Interviewer: The target is a DUF4412 domain-containing protein from Flavobacteriaceae: MTKLVFYSMMFMPILLFTNSKEMGNNKAIFVDTDKIIQQNVSYQLPNENVLYQLKMKNGKQVTICMDKKEQYVVYRYGSKSKIELEYPAEKDASSFKKFEYSEYERGGGVQNAAMSLYYLAFTNKGIKYVVYDTYFSESDEANVGIMVLDESKNKETILKGLEKSTKGSLTKLKGKVKEGDELYD

The starting design is a 66-residue minibinder: MDEARRLLEALKARYGGNPAFQKAEEIVERQFAIAARLRDPEERAAHEQFIIHILKFFYTFHLPGQ

Backbone model:
Amino acid sequence: MTKLVFYSMMFMPILLFTNSKEMGNNKAIFVDTDKIIQQNVSYQLPNENVLYQLKMKNGKQVTICMDKKEQYVVYRYGSKSKIELEYPAEKDASSFKKFEYSEYERGGGVQNAAMSLYYLAFTNKGIKYVVYDTYFSESDEANVGIMVLDESKNKETILKGLEKSTKGSLTKLKGKVKEGDELYD
Amino acid sequence: MDEARRLLEALKARYGGNPAFQKAEEIVERQFAIAARLRDPEERAAHEQFIIHILKFFYTFHLPGQ
Repeated sequence: MTKLVFYSMMFMPILLFTNSKEMGNNKAIFVDTDKIIQQNVSYQLPNENVLYQLKMKNGKQVTICMDKKEQYVVYRYGSKSKIELEYPAEKDASSFKKFEYSEYERGGGVQNAAMSLYYLAFTNKGIKYVVYDTYFSESDEANVGIMVLDESKNKETILKGLEKSTKGSLTKLKGKVKEGDELYD
Repeated sequence: MDEARRLLEALKARYGGNPAFQKAEEIVERQFAIAARLRDPEERAAHEQFIIHILKFFYTFHLPGQ
């Protein structure tokens, strides 16, 4: 019974990601005061700082939080009223070993081309999650969101975020978690 | 520049008629021309990595199969 409950929680984000991929981009354009206030919900505990926050086009959000004494790091995803995934479960130093951070940066200087690519990845029971925050100046394009990679089914799902909703930076994880590989197909 | 050229050719074989690939190719060919004028091997190697990242960026976000 305990294993079945734990297993259920661990797969829930995949089902939500898959089902919500098709939805929501047009309704996120409208902004009012209540939505702005609600978009600042961070899931943080009183002892935590929010390192990165991103609102998804499906109306859910991602936060990356760290203990103020830097004793752990945690990823949270969910609706405004409910955390649907909290990873890892352990709020201790082992949490830093659960993530991989990778980046590529090139400042504008050759014909004004600049690029920034930031990725934070973890794997939960064979499912790889990649928070991505990227920009390329030549195409004037920013992409933010979550990639969900189910290796057992060779399936990739991209959940797009709202580029102007980000707070903080994935770069705050540099040097605190292990260096990861860049995403490739 | 061999790695970057191989990646461009592989993408061209799959996506050569795709407008997003054609835009990526246009950008990357300008970067190859810049790299050809660089005399420092470390600068050329860094420029090759930039070209590779441009191609991967377009593959990830603009080309079919993502």

Where do they meet?

Designer: The binder's third helix lies across the target's strands, around Y104, M115 and F136, while its second helix reaches target loop residues Q111 and E138. All the structures are computed models, and the outcomes are predictions drawn from them, not measurements.

Interviewer: The starting design is our template, the best so far. Its F57, in helix 3, touches target M115, L117, F136 and E141. Is binding gained or reduced with F to Q at position 57?

Designer: Neither; predicted binding is about unchanged. Glutamine touches target L117 and T134 and hydrogen-bonds to Y119 and T134, which may offset losing the ring. The template keeps F57.

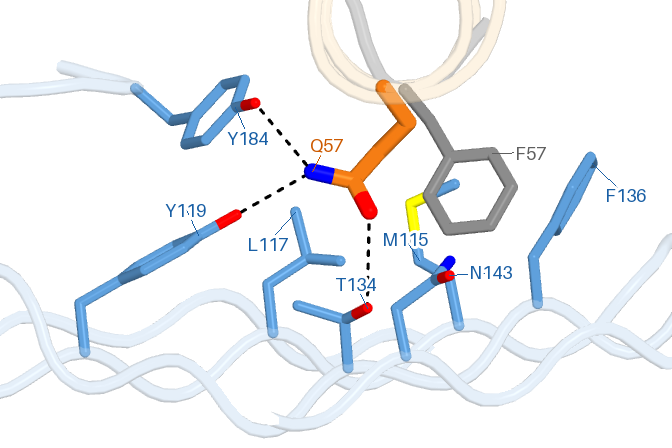
F to Q at position 57 near target M115, Y119, T134 and F136, with the old side chain gray, the new one orange and target residues blue. In every panel, a dashed line is a polar contact in that particular model; the text follows the consensus of the predictions, so the two can differ.

Interviewer: A turn along, F61 rests against target Y132, T134, N143 and M147. With F to T at position 61, is binding tightened or loosened?

Designer: Seemingly neither, in the model, so F61 stays. Threonine retains target Y132 and N143, and the binder shifts. Its R14 now pairs with target E156 and its Y59 reaches M147, perhaps compensating for lost contacts.

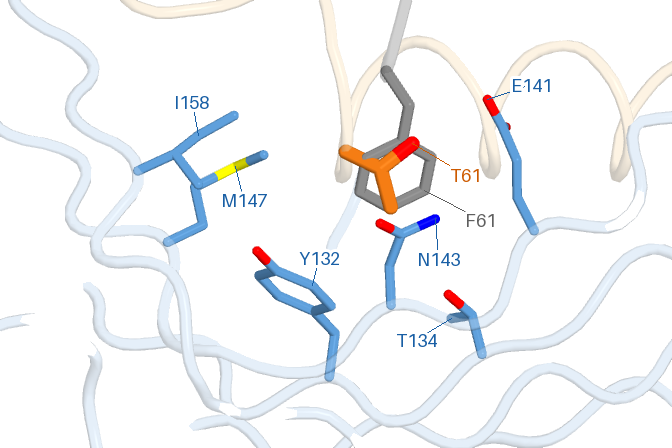
F to T at position 61, with target Y132, T134, N143 and M147.

Interviewer: F50, also in helix 3, sits among target Y104, R106, A113, M115 and F136. Is F to E at position 50 a gain-of-affinity replacement?

Designer: No, predicted affinity falls sharply, and no reliable bound arrangement emerges. A carboxylate probably cannot replace the ring's broad nonpolar surface, even beside target R106.

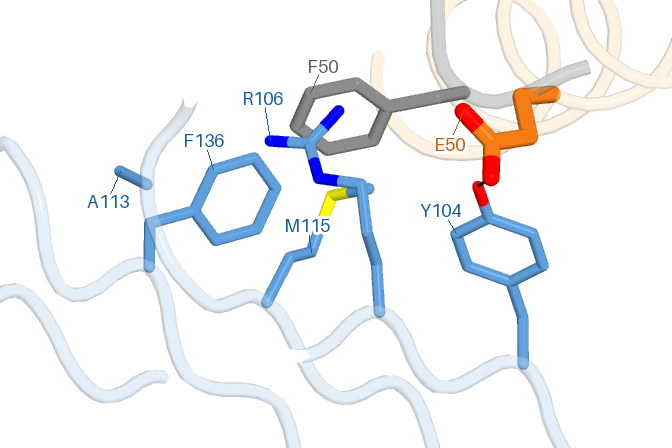
F to E at position 50, with target Y104, R106 and F136.

Interviewer: Predict the direction in which F to I at position 50, replacing that same ring, shifts affinity.

Designer: Steeply downward, the prediction says, again without a dependable placement. Hydrophobicity alone seems insufficient; this site probably prefers a flat aromatic group.

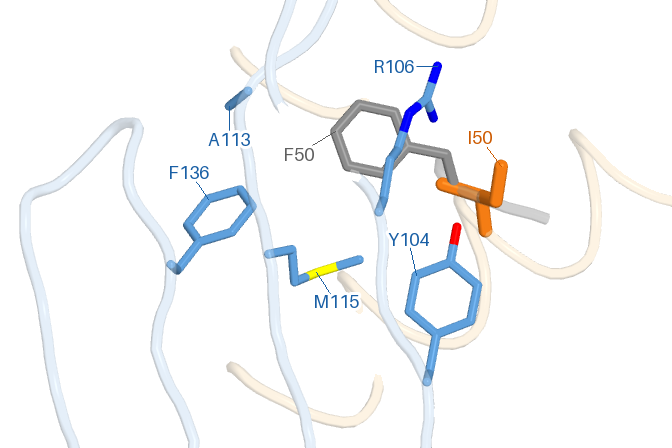
F to I at position 50, with target Y104, M115 and F136.

Interviewer: I54, one turn on, touches target F136. Is binding gained or reduced with I to Y at position 54?

Designer: Greatly reduced, as modelled. There is no trustworthy complex to inspect, but tyrosine may be too bulky here.

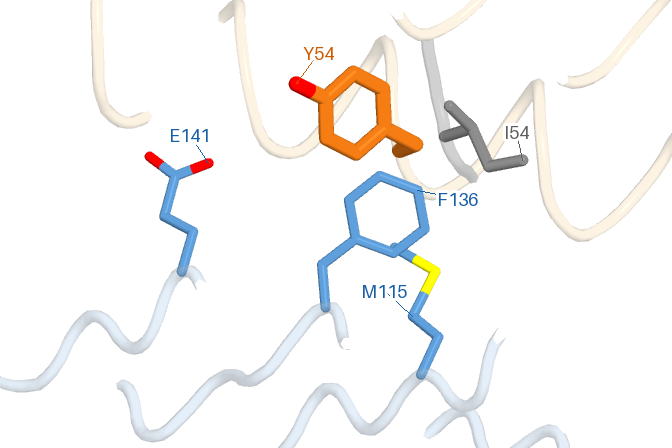
I to Y at position 54, with target M115, F136 and E141.

Interviewer: In helix 2, I27 contacts target F136 and E138. With I to L at position 27, is binding tightened or loosened?

Designer: Neither, by the look of the prediction. Leucine keeps both contacts, as suits its similar size and chemistry. The template retains isoleucine.

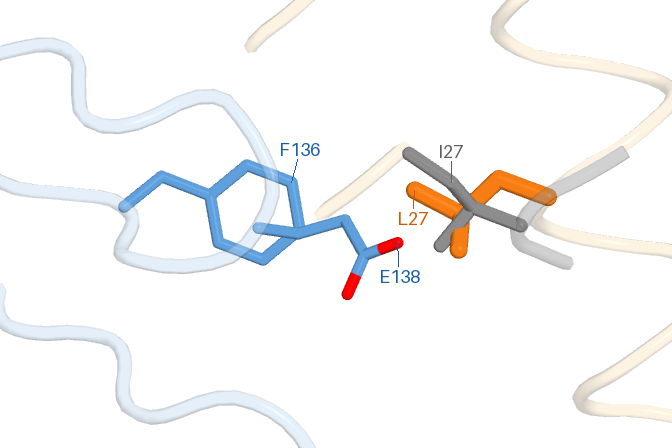
I to L at position 27, with target F136 and E138.

Interviewer: Back to F50, amid target Y104, R106, A113, M115 and F136. Is F to Y at position 50 a gain-of-affinity replacement?

Designer: Yes, predicted affinity improves, and this variant becomes the template. Tyrosine lies against target Y104, R106, N112 and F136, with hydrogen bonds involving backbone atoms to Y104 and A113. Binder Q31, A46 and T60 also gain contacts with target Q111, R106 and M147, respectively. The likely advantage is a polar anchor added without sacrificing the ring.

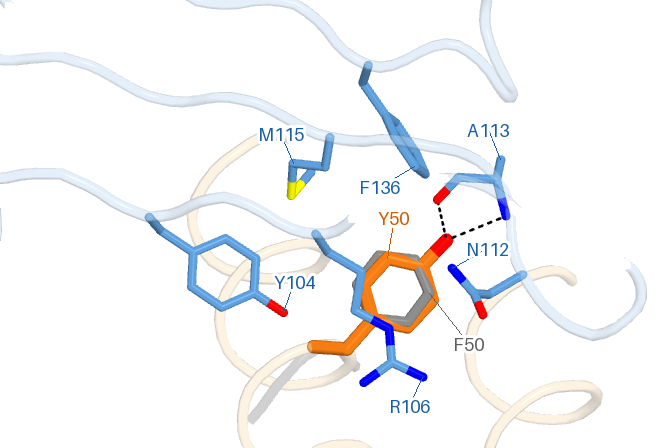
F to Y at position 50, with target Y104, R106, N112 and A113.

Interviewer: In this template, F57 still touches target M115, L117, F136 and E141. Which way does F to Q at position 57 shift affinity now?

Designer: Far downward in the prediction, and the binder finds no convincing position. Perhaps Y50 favors a seating in which glutamine cannot make its compensating bonds.

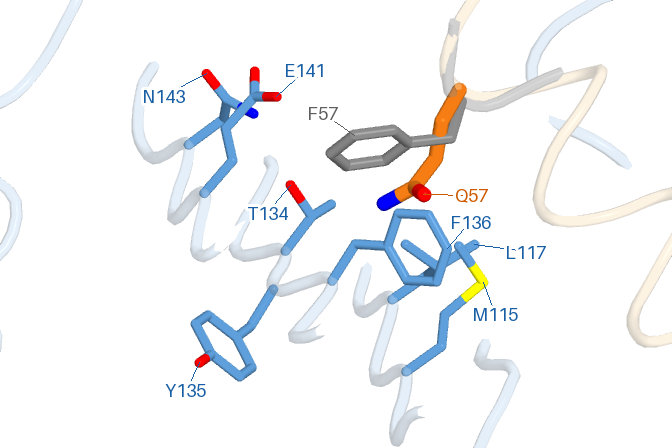
F to Q at position 57, overlaid on the earlier design's pose, with target M115, L117 and F136.

Interviewer: F61 meets target Y132, T134, N143 and M147. Is binding gained or reduced with F to M at position 61?

Designer: Predicted binding is greatly reduced. Methionine keeps only N143 of those partners, adding target E141 and a backbone hydrogen bond with K160. Losing Y132, which threonine retained, may matter, though that variant had a different template.

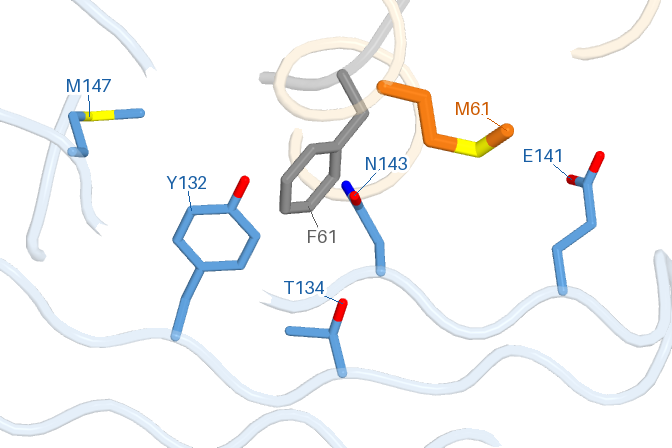
F to M at position 61, with target Y132, E141 and N143.

Interviewer: F58, in helix 3, leans on target F136. With F to Y at position 58, is binding tightened or loosened?

Designer: Tightened, by the look of the model, so Y58 joins Y50 in the template. It touches the same target F136, and the contacts don't explain the gain.

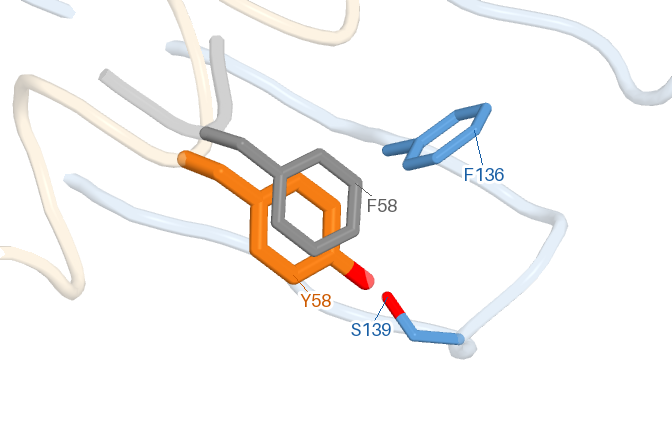
F to Y at position 58, with target F136 and S139.

Interviewer: With both tyrosines present, F57 still contacts target M115, L117, F136 and E141. Is F to Q at position 57 a gain-of-affinity replacement here?

Designer: No, computed affinity drops heavily, with no credible docking. Both templates carrying Y50 appear to depend on this ring.

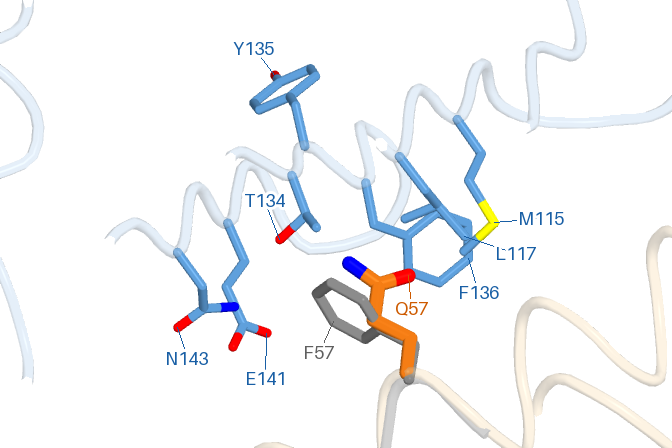
F to Q at position 57, superimposed on the earlier design's pose, with target L117, F136 and E141.

Interviewer: Y50 now touches target R106, N112 and F136 and hydrogen-bonds to the A113 backbone. Predict how Y to F at position 50 shifts affinity.

Designer: Downward; affinity is expected to drop. Phenylalanine recovers its original packing but lacks that hydrogen bond, and binder Q31 loses its bond to target Q111. That suggests the hydroxyl matters, and Y50 stays.

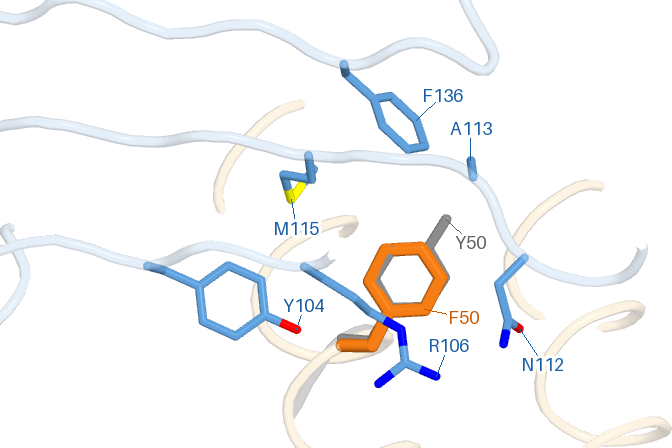
Y to F at position 50, with target R106, N112, A113 and F136.

Interviewer: H47, in helix 3, hydrogen-bonds to target R106. Is binding gained or reduced with H to Q at position 47?

Designer: Neither; the prediction hardly moves. Glutamine makes the same link, so either polar group seems adequate. H47 remains.

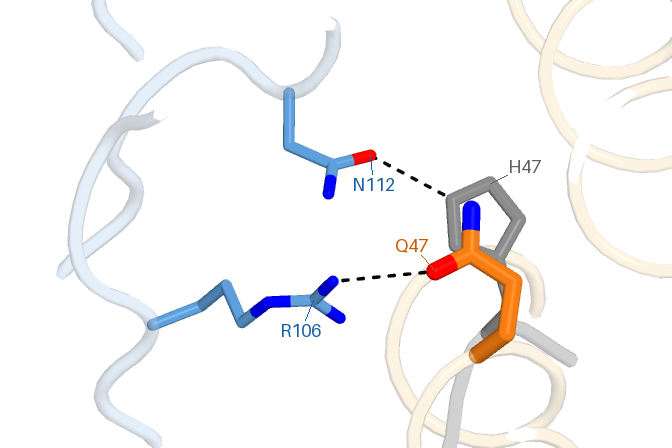
H to Q at position 47, with target R106 and N112.

Interviewer: R30, in helix 2, forms a salt bridge with target E138. With R to K at position 30, is binding tightened or loosened?

Designer: Seemingly neither, as computed, and the template stands. Lysine has no lasting target contact, so the bridge itself looks dispensable.

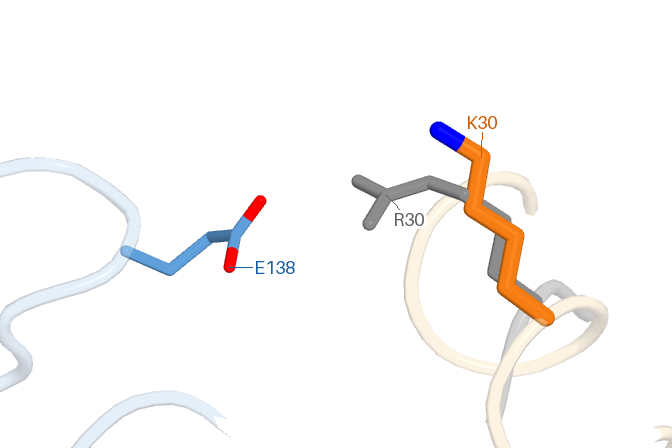
R to K at position 30, with target E138.

Interviewer: Is R to L at position 30, replacing that same bridging arginine, a gain-of-affinity replacement?

Designer: No, it reduces predicted affinity. Leucine, like lysine, holds no persistent contact, so the missing bridge cannot explain their difference. Positive charge near target E138, or simply a polar surface, may help.

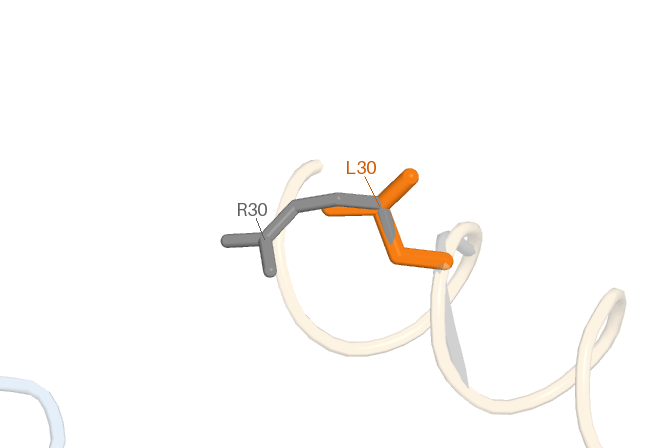
R to L at position 30, with the old binder overlaid on the new pose.

Interviewer: Nearby, I27 rests on target F136 and E138. Which way does I to R at position 27 shift affinity?

Designer: Downward; a large drop is predicted. Arginine forms a salt bridge with target E138, but both it and binder Y58 lose contact with F136. The nonpolar packing, which leucine preserved, apparently outweighs a new charge pair.

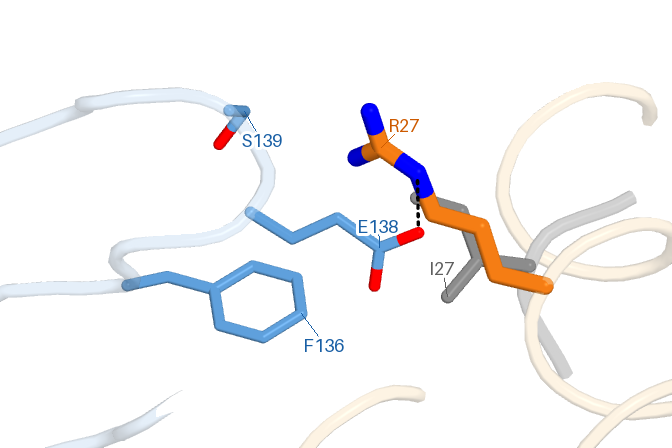
I to R at position 27, with target F136, E138 and S139.

Interviewer: P64, in the loop after helix 3, has no consistent target contact. Is binding gained or reduced with P to K at position 64?

Designer: Gained, according to the model, and the replacement is kept. Lysine lies against target E156 and forms a salt bridge, probably extending the interface at its edge.

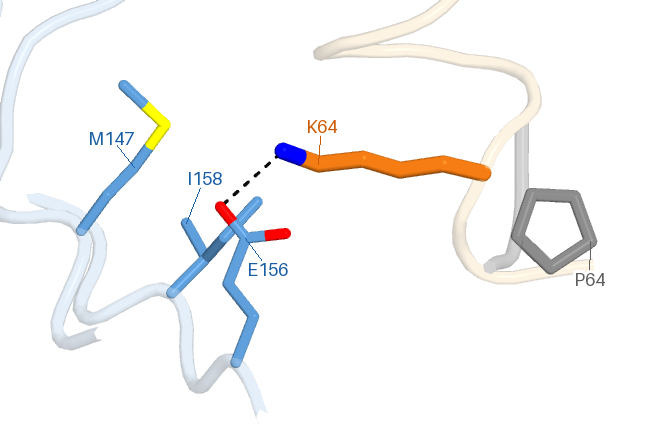
P to K at position 64, with target M147, E156 and I158.

Interviewer: Which design is best overall?

Designer: The variant with Y50, Y58 and K64, which has a confidently modelled interface and is predicted to bind far better than the start: MDEARRLLEALKARYGGNPAFQKAEEIVERQFAIAARLRDPEERAAHEQYIIHILKFYYTFHLKGQ

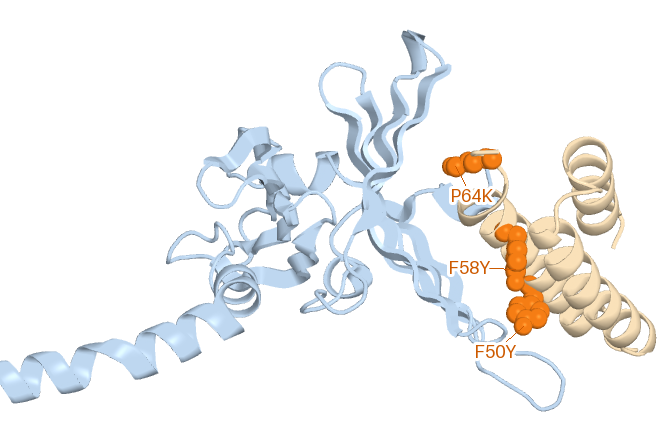
The whole final complex, target pale blue and binder pale orange, with side chains that differ from the start as orange spheres.

Interviewer: What does this target want from a binder?

Designer: The predictions favor aromatic and aliphatic packing around target F136, supplied by binder positions 27, 50, 54, 57 and 58. They prefer tyrosine at 50, bonded to the target backbone, and tyrosine at 58, with isoleucine or leucine at 27 and isoleucine at 54. With Y50 present, they favor keeping phenylalanine at 57 and 61, although the starting design tolerates a polar replacement at either.

Around that core, they favor a hydrogen-bonding residue at 47 for target R106, arginine or lysine at 30, and lysine at 64 for target E156. They argue against glutamate or isoleucine at 50, a bulky tyrosine at 54, leucine at 30, and trading nonpolar packing at 27 for a salt bridge.